# Nanobody mutations against a Bacteroidales helix-turn-helix protein

The target is an HTH cro/C1-type domain-containing protein from Bacteroidales, and the binder is a 124-residue nanobody.

Target sequence, possibly a single domain: MKPLGQLIKEELAAQERSVSWFARKLNIDRSNVYRLFQKNSIDTLLLARICRVLGKNFFEILSGEFDRVHNSRQ

Starting nanobody: EVQLVESGGGLVRAGGSLRLSCAASLRFSSDTRYGSGWFRQDPGKEREFVAAIRWDDGSTSYPDSVKGRFTISKDNARNAVYLQMNNLKPEDTAVYYCAVLELDLLRRKVSLYWGQGTQVTVSS

Co-folded model of the target and the binder:
């Protein structure tokens, strides 16, 4: 099963953006980006920045995995 | 870090029952929010949702394929989540995975944890 960081890596690849581009947009080292991809846990402020850079709401994607089957509103 | 350990899988005849357990290695603090769920997957297939329980209000959810046969529950004292599976069918054969989504606002972390899986095999 996929760690949280792997979902981010897959979205980056789907947008056809390089790790170097992503590191520059986040203003962090490329090595830290590769470490991020392996993490199960991510700082909420960093995740919010990642959402802005990629134009995707990862908080909703994660919630949607559980909420999709819940049938109730958020 | 939280580790999830599933147990309770095995071989059972159609119409039988199994109870899966998912134990967390660490206690979640009282100031975190989380949900727990069960998913299943055959090799080479997509993961299928099976059951979820929200820790904050205890609400549960099931797809139609298992509704009325499976029940998710929690035990706060044991820091554990259970899946009671009744009236099992060969179609229920899969590896069953426990998952926990944790939101820790105090430490500003979002975490998604998966167990290693437990095999359930239902023979005709």
């Amino acid at each position: 099963m996929k760690p949280l960081g792997q979902l981010i890596k897959e979205e980056l690849a789907a947008q056809e953006r390089s790790v170097s581009w992503f590191a520059r947009k986040l203003n962090i080292d490329r090595s830290n980006v590769y470490r991020l991809f392996q993490k199960n846990s991510i700082d909420t402020l960093l995740l919010a920045r990642i959402c802005r850079v990629l134009g995707k709401n990862f908080f909703e994607i994660l919630s949607g995995e559980f909420d999709r089957v819940h049938n109730s509103r958020q | 870090e939280v580790q999830l350990v599933e147990s309770g899988g095995g071989l059972v005849r159609a119409g039988g029952s199994l109870r899966l357990s998912c134990a967390a290695s660490l206690r979640f603090s009282s100031d975190t929010r989380y949900g727990s769920g069960w998913f299943r997957q055959d090799p080479g297939k997509e993961r299928e949702f099976v059951a979820a329980i929200r820790w904050d209000d205890g609400s549960t959810s099931y797809p139609d394929s298992v509704k009325g046969r499976f029940t998710i529950s929690k035990d706060n004292a044991r820091n554990a989540v259970y899946l009671q599976m009744n009236n099992l069918k060969p179609e229920d054969t899969a590896v069953y995975y426990c998952a926990v989504l944790e939101l820790d606002l105090l430490r500003r972390k979002v975490s998604l944890y998966w167990g290693q899986g437990t095999q359930v095999t239902v023979s005709s």

The target's site includes a short strand, Ser41 to Asp43, flanked by Asn40 and Thr44. It also takes in helical residues such as Leu47, Phe59, Leu62, Ser63, Glu65 and Phe66, the loop from Asp67 to His70, and the N-terminus.

All structures and outcomes are computed rather than measured, with each effect judged by comparing predicted interfaces. The parent is the best design so far. Numbering is sequential along each chain, not by antibody convention, and residues below are the binder's unless marked as the target's.

## Trial 1: G35T/D56N/R108S

Summary for G35T/D56N/R108S: a large predicted improvement. The starting nanobody cannot be placed reliably, but this variant can. Thr35 in CDR1 rests against target Phe66, the backbone of Ser108 in CDR3 hydrogen-bonds to target Thr44, and Asn56 in CDR2 makes no lasting contact. Threonine plausibly offers the ring a surface that glycine lacks, though no mutation is isolated. All three carry forward.

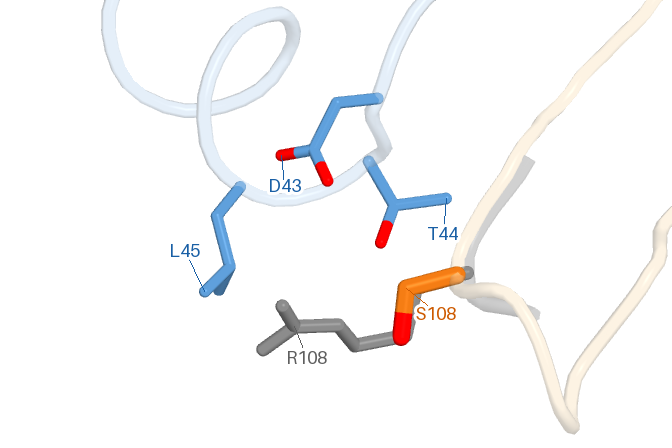
R108S, with the old side chain gray, the new one orange, and target Asp43, Thr44 and Leu45 blue. These views use one predicted model apiece and draw its polar contacts as dashes; the discussion ignores those that don't recur across predictions.

## Trial 2: Y34I/D104S/R107E

Compared with the parent, Y34I/D104S/R107E shows a gain in predicted affinity. Positions 34 and 104 make no stable contact before or after, and Glu107 gives up arginine's faint touch on target Asp43. The contacts do not explain the gain. This becomes the parent.

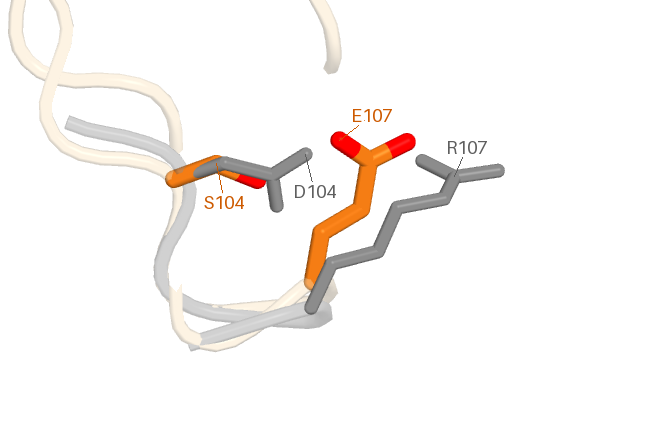
R107E and D104S, with no target residue near enough to draw.

## Trial 3: A52M/S108H/L112F

As for A52M/S108H/L112F, the binder is predicted to bind far worse, and its placement becomes uncertain. Ala52 in CDR2 and Leu112 in CDR3 both lie against target Phe66 in the parent, so larger side chains may crowd that ring. The parent stays.

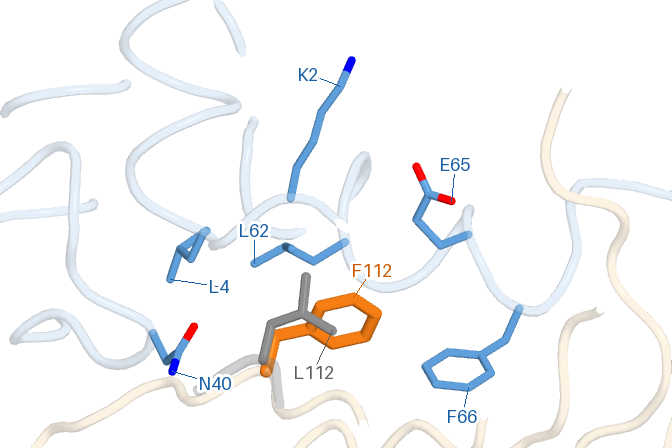
L112F among target Leu4, Asn40, Leu62 and Phe66.

## Trial 4: S36F/A52Y/S108Y

Summary for S36F/A52Y/S108Y: a large predicted setback. Aromatic rings replace small residues beside target Phe66 (Ser36 and Ala52) and target Thr44 (Ser108), and no dependable complex emerges. Excess bulk is a possible cause. The mutations are dropped.

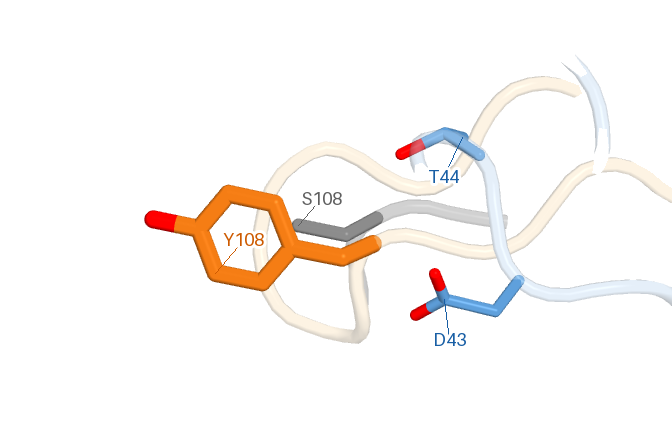
S108Y beside target Asp43 and Thr44.

## Trial 5: A99I/K109Y/S111I

Relative to the parent, A99I/K109Y/S111I shows a large loss of predicted affinity. In the parent, Ala99 meets target Phe66, Lys109 skims the target strand, and Ser111 hydrogen-bonds to target Ser41. Isoleucine lacks serine's hydroxyl and needs more room than alanine, perhaps explaining why the variant finds no clear position. It is set aside.

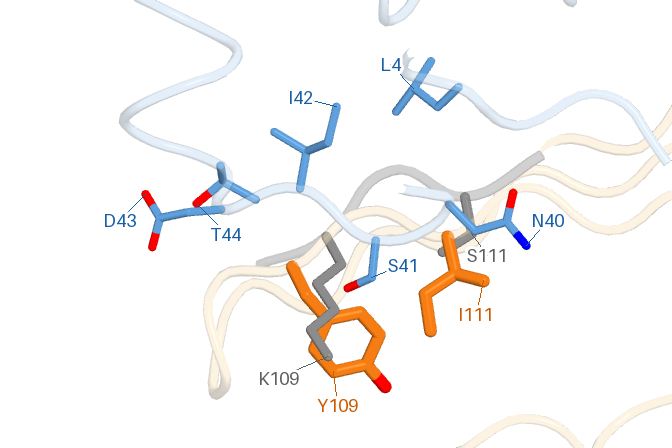
S111I and K109Y along target Asn40 to Thr44.

## Trial 6: D31N/E102Q/K109L

With D31N/E102Q/K109L, the binder is predicted to bind better. Leu109 settles against target Ser41 and Ile42, which lysine only grazes, while positions 31 and 102 still have no steady contact. A branched nonpolar side chain probably suits this strand surface, although removing two acidic charges may also contribute. This becomes the parent.

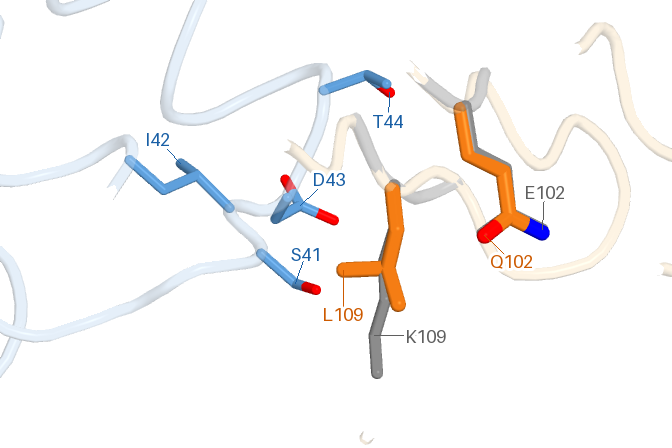
K109L and E102Q, shown with target Ser41 to Thr44.

## Trial 7: G37I/S61E/L112W

Summary for G37I/S61E/L112W: a large computed setback, with no reliable docking. The parent's Ser61 hydrogen-bonds to target Asp67, which glutamate would likely repel. Ile37 and Trp112 also add bulk near target Phe66. The parent is kept.

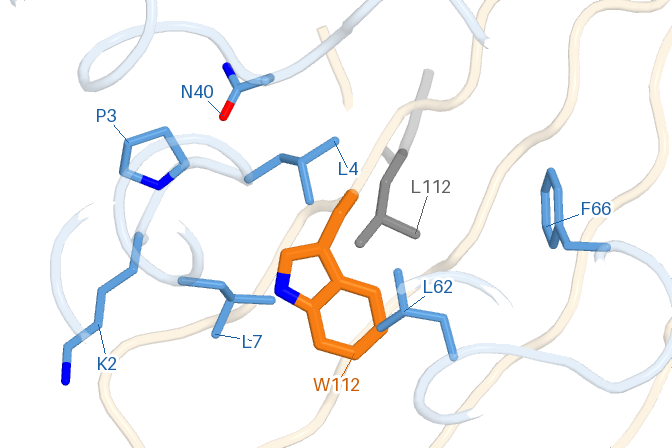
L112W among target Leu4, Leu7, Asn40, Leu62 and Phe66.

## Trial 8: S108T/S111Q/Y113H

Against the parent, S108T/S111Q/Y113H shows a steep fall in predicted affinity and cannot be placed with confidence. The parent's Ser111 and Tyr113 both hydrogen-bond to target Ser41, and Tyr113 leans on target Asn40. The replacements are still polar but may have unsuitable reach. None carries forward.

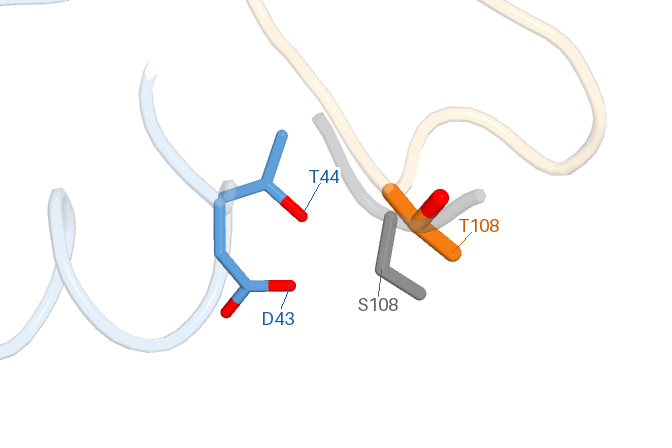
S108T beside target Asp43 and Thr44.

## Trial 9: S36D/S61H/L101K

As for S36D/S61H/L101K, modelled binding ends up far worse, with no settled pose. The parent's Leu101 covers target Leu62, Ser63 and Phe66, and Ser36 borders the same ring. Charges at this largely nonpolar patch are probably costly, and His61 may forfeit the bond to target Asp67. The parent stays.

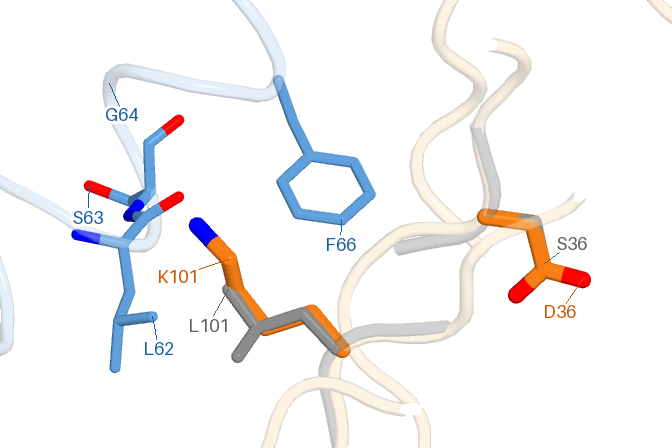
L101K and S36D laid onto the parent's pose, with target Leu62, Ser63, Gly64 and Phe66.

## Trial 10: T35E/S108T/L112F

Summary for T35E/S108T/L112F: a large predicted setback. Thr35 and Leu112, both in contact with target Phe66 in the parent, become a carboxylate and a rigid ring. Either could disturb that packing, but the complex is too uncertain to tell. The variant is discarded.

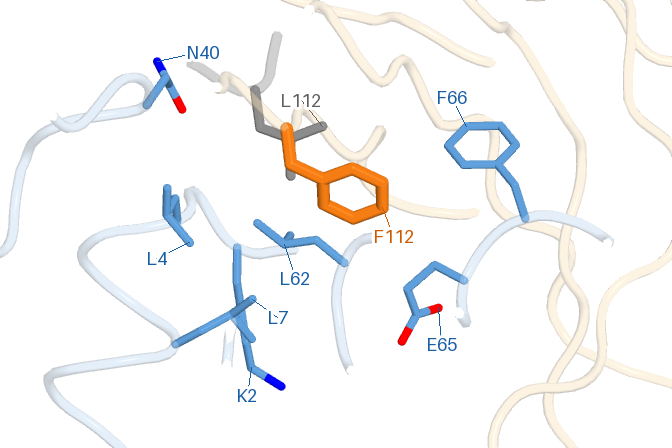
L112F among target Leu4, Leu7, Asn40, Leu62 and Phe66.

## Trial 11: V100L/S108W/L109I

Compared with the parent, V100L/S108W/L109I shows a large loss of computed affinity. Leu100 still grazes target Phe66, and Trp108 keeps the backbone pairing with target Thr44, adding another hydrogen bond to it. Ile109 retains target Ser41 but loses target Ile42, so side-chain shape may matter. These modest changes hardly explain so large a drop. The parent stands.

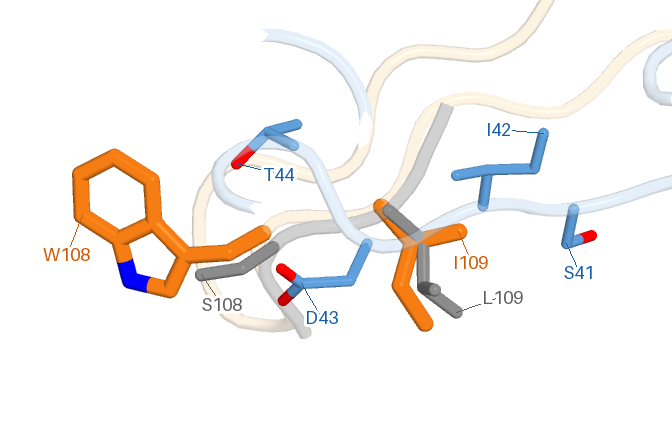
L109I and S108W along target Ser41 to Thr44.

## Trial 12: L109I/S111G/L112I

With L109I/S111G/L112I, the binder is expected to bind far worse, and its position is unresolved. All three sites line the target strand, where the parent's Leu112 pairs its backbone with target Asn40. Glycine removes the hydroxyl available to target Ser41 and may loosen the segment, while the isoleucines reshape its packing surface. None is kept.

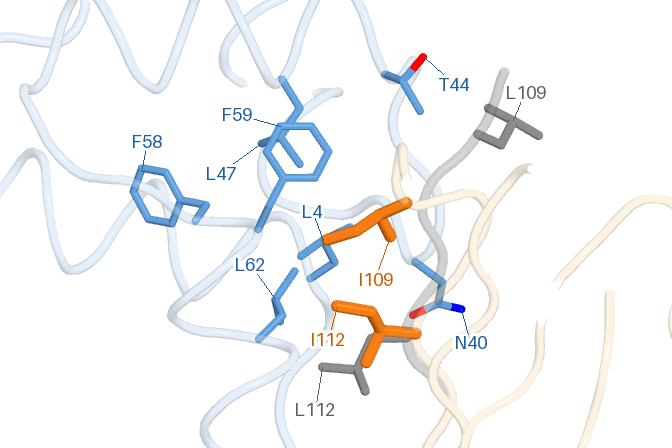
L112I and L109I laid onto the parent's pose, with target Asn40, Thr44, Leu47, Phe59 and Leu62.

## Trial 13: T35V/A52Y/Y113N

Summary for T35V/A52Y/Y113N: a large modelled setback, without a trustworthy pose. Val35 is about threonine's size, but Tyr52 may crowd target Phe66. Asn113 is probably too short to reproduce tyrosine's contacts with target Asn40 and Ser41. The parent remains.

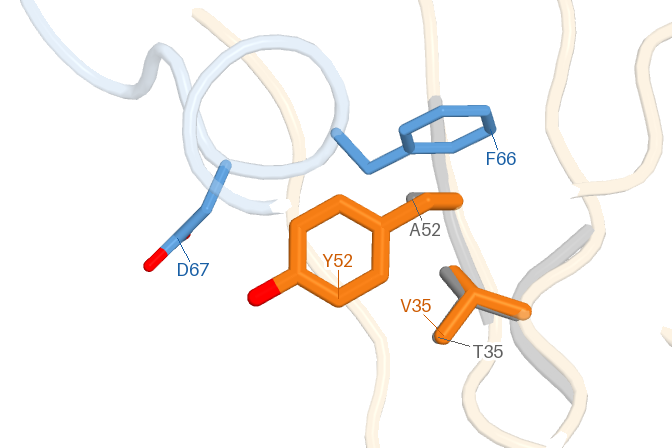
A52Y and T35V laid onto the parent's pose, with target Phe66 and Asp67.

## Trial 14: G37M/L109H/Y113F

Relative to the parent, G37M/L109H/Y113F shows much lower predicted affinity, and the binder shifts. Met37 and Phe113 have no steady contact, and His109 moves onto target Asp43. Arg33 gains target Glu65, but Thr35 leaves target Phe66 and Phe39 leaves both of these target residues. Lost helix packing and the missing tyrosine hydroxyl may each contribute. The variant is dropped.

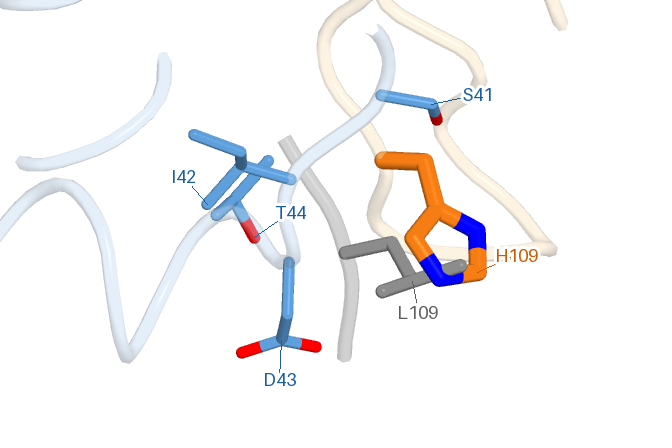
L109H beside target Ser41 to Thr44.

## Trial 15: A52M/S61G/S108Q

As for A52M/S61G/S108Q, predicted binding ends up far worse. Met52 still meets target Phe66, and Gln108 still pairs with target Thr44. Gly61, however, loses the bond to target Asp67 and only brushes target His70. Phe49 also comes away from target Asp67, and Leu101 from target Ser63, suggesting a weakened hold around the helix end. The parent stays.

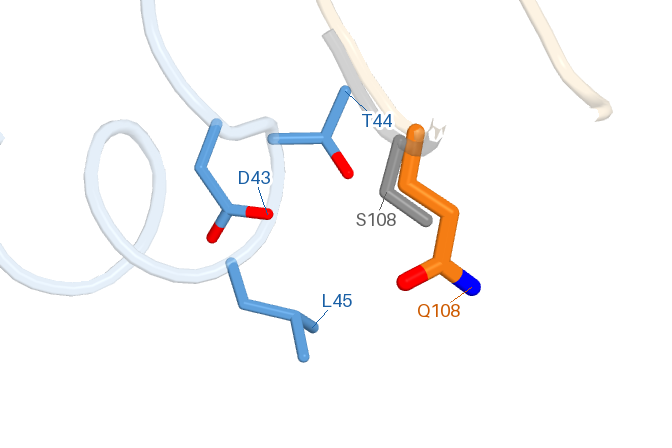
S108Q beside target Asp43, Thr44 and Leu45.

## Trial 16: T35I/G37R/S108R

Summary for T35I/G37R/S108R: a large predicted setback, despite new contacts. Ile35 and Arg37 reach target Ser63, Arg37 hydrogen-bonds to the backbone of target Leu62, and Arg108 forms a salt bridge with target Asp43. Meanwhile, Phe39 and Phe49 both lose target Phe66, and Phe39 loses target Glu65. That framework packing may be worth more than the additions. The mutations are not kept.

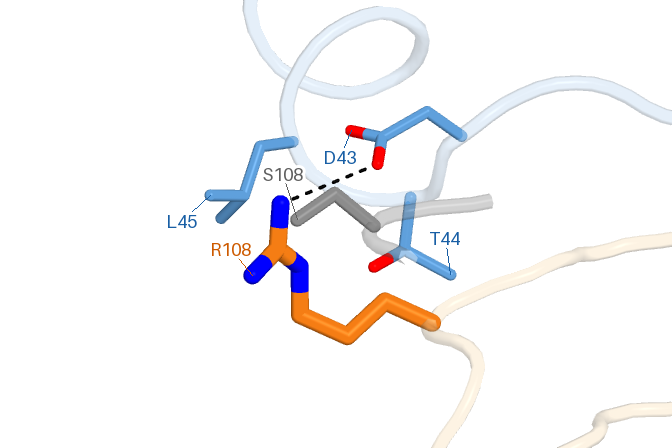
S108R beside target Asp43, Thr44 and Leu45.

## Trial 17: T35S/S108T/L109I

Against the parent, T35S/S108T/L109I shows a large loss of modelled affinity. Ser35 and Thr108 preserve the old contacts, but Ile109 merely skims the target strand. The binder shifts, parting Phe49 from target Asp67 and Leu101 from target Ser63. As in trial 11, isoleucine may fit less well than leucine, though it is never tested alone. The parent stands.

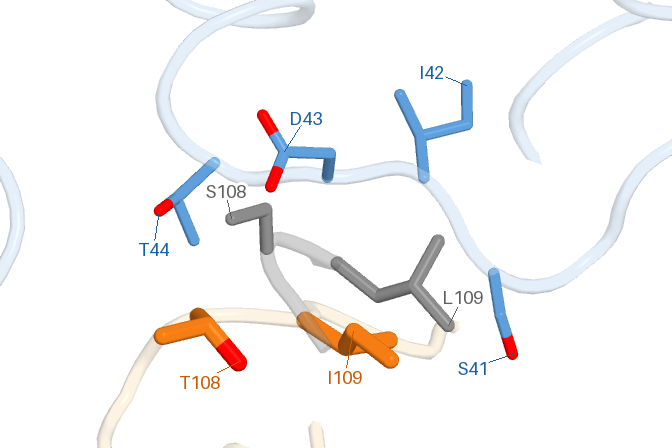
L109I and S108T along target Ser41 to Thr44.

## Trial 18: L101V/S108D/L112N

With L101V/S108D/L112N, the binder is predicted to bind far worse and has no well-defined placement. Shortening Leu101 and making position 112 polar probably strips nonpolar cover from target Phe66. Asp108 may also be repelled by target Asp43. The variant is set aside.

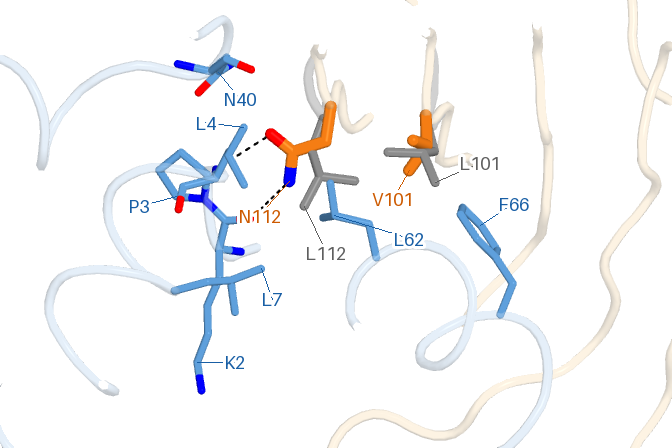
L112N and L101V among target Leu4, Asn40, Leu62 and Phe66.

## Trial 19: G37R/A52D/S111T

Summary for G37R/A52D/S111T: a large computed setback, leaving the complex uncertain. Charged residues replace the small Gly37 and Ala52 near target Phe66, where they are probably hard to accommodate. Thr111 keeps a hydroxyl for target Ser41 but adds a methyl group. The parent is retained.

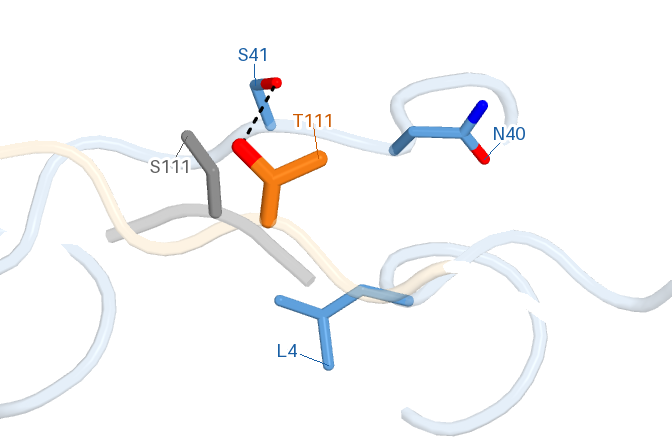
S111T beside target Leu4, Asn40 and Ser41.

## The resulting design

The best design comes from trial 6 and carries D31N/Y34I/G35T/D56N/E102Q/D104S/R107E/R108S/K109L. It is predicted to bind far better than the start, with a confidently modelled interface.

Final sequence: EVQLVESGGGLVRAGGSLRLSCAASLRFSSNTRITSGWFRQDPGKEREFVAAIRWNDGSTSYPDSVKGRFTISKDNARNAVYLQMNNLKPEDTAVYYCAVLQLSLLESLVSLYWGQGTQVTVSS

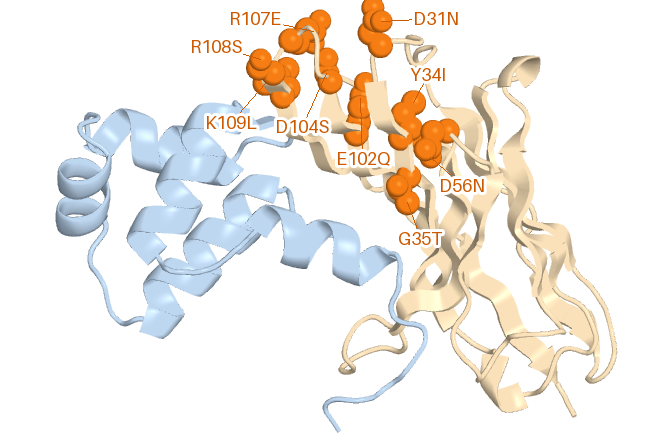
The whole final complex, with the target pale blue, the binder pale orange, and side chains that differ from the start as orange spheres.

## What this target wants from a binder

Every trial changes three residues together, so preferences at single positions are inferences.

The predictions favor a CDR3 that runs along the target strand, with the backbones of Ser108, Val110 and Leu112 bonded to target Thr44, Ile42 and Asn40, respectively. Leu109 adds nonpolar packing on that strand, Val110 reaches target Leu47 and Phe59, and the hydroxyl-bearing Ser111 and Tyr113 bond to target Ser41. Several side chains preserve the backbone bond at 108, but no variant replacing serine improves on its parent.

They also favor an uncharged, closely fitted surround for target Phe66: small residues at Thr35, Ala52 and Ala99, leucines at 101 and 112, and the framework rings of Phe39 and Phe49. At the edges, Ser61 hydrogen-bonds to target Asp67, Arg47 forms a salt bridge with target Glu65, and Tyr97 and Trp114 rest on target Met1.

The predictions disfavor combinations that add charge or bulk around target Phe66, replace the hydroxyl-bearing residues at 61, 111 or 113, or swap out the interface leucines, even for isoleucine. New polar contacts do not guarantee better predicted binding when existing aromatic packing is lost.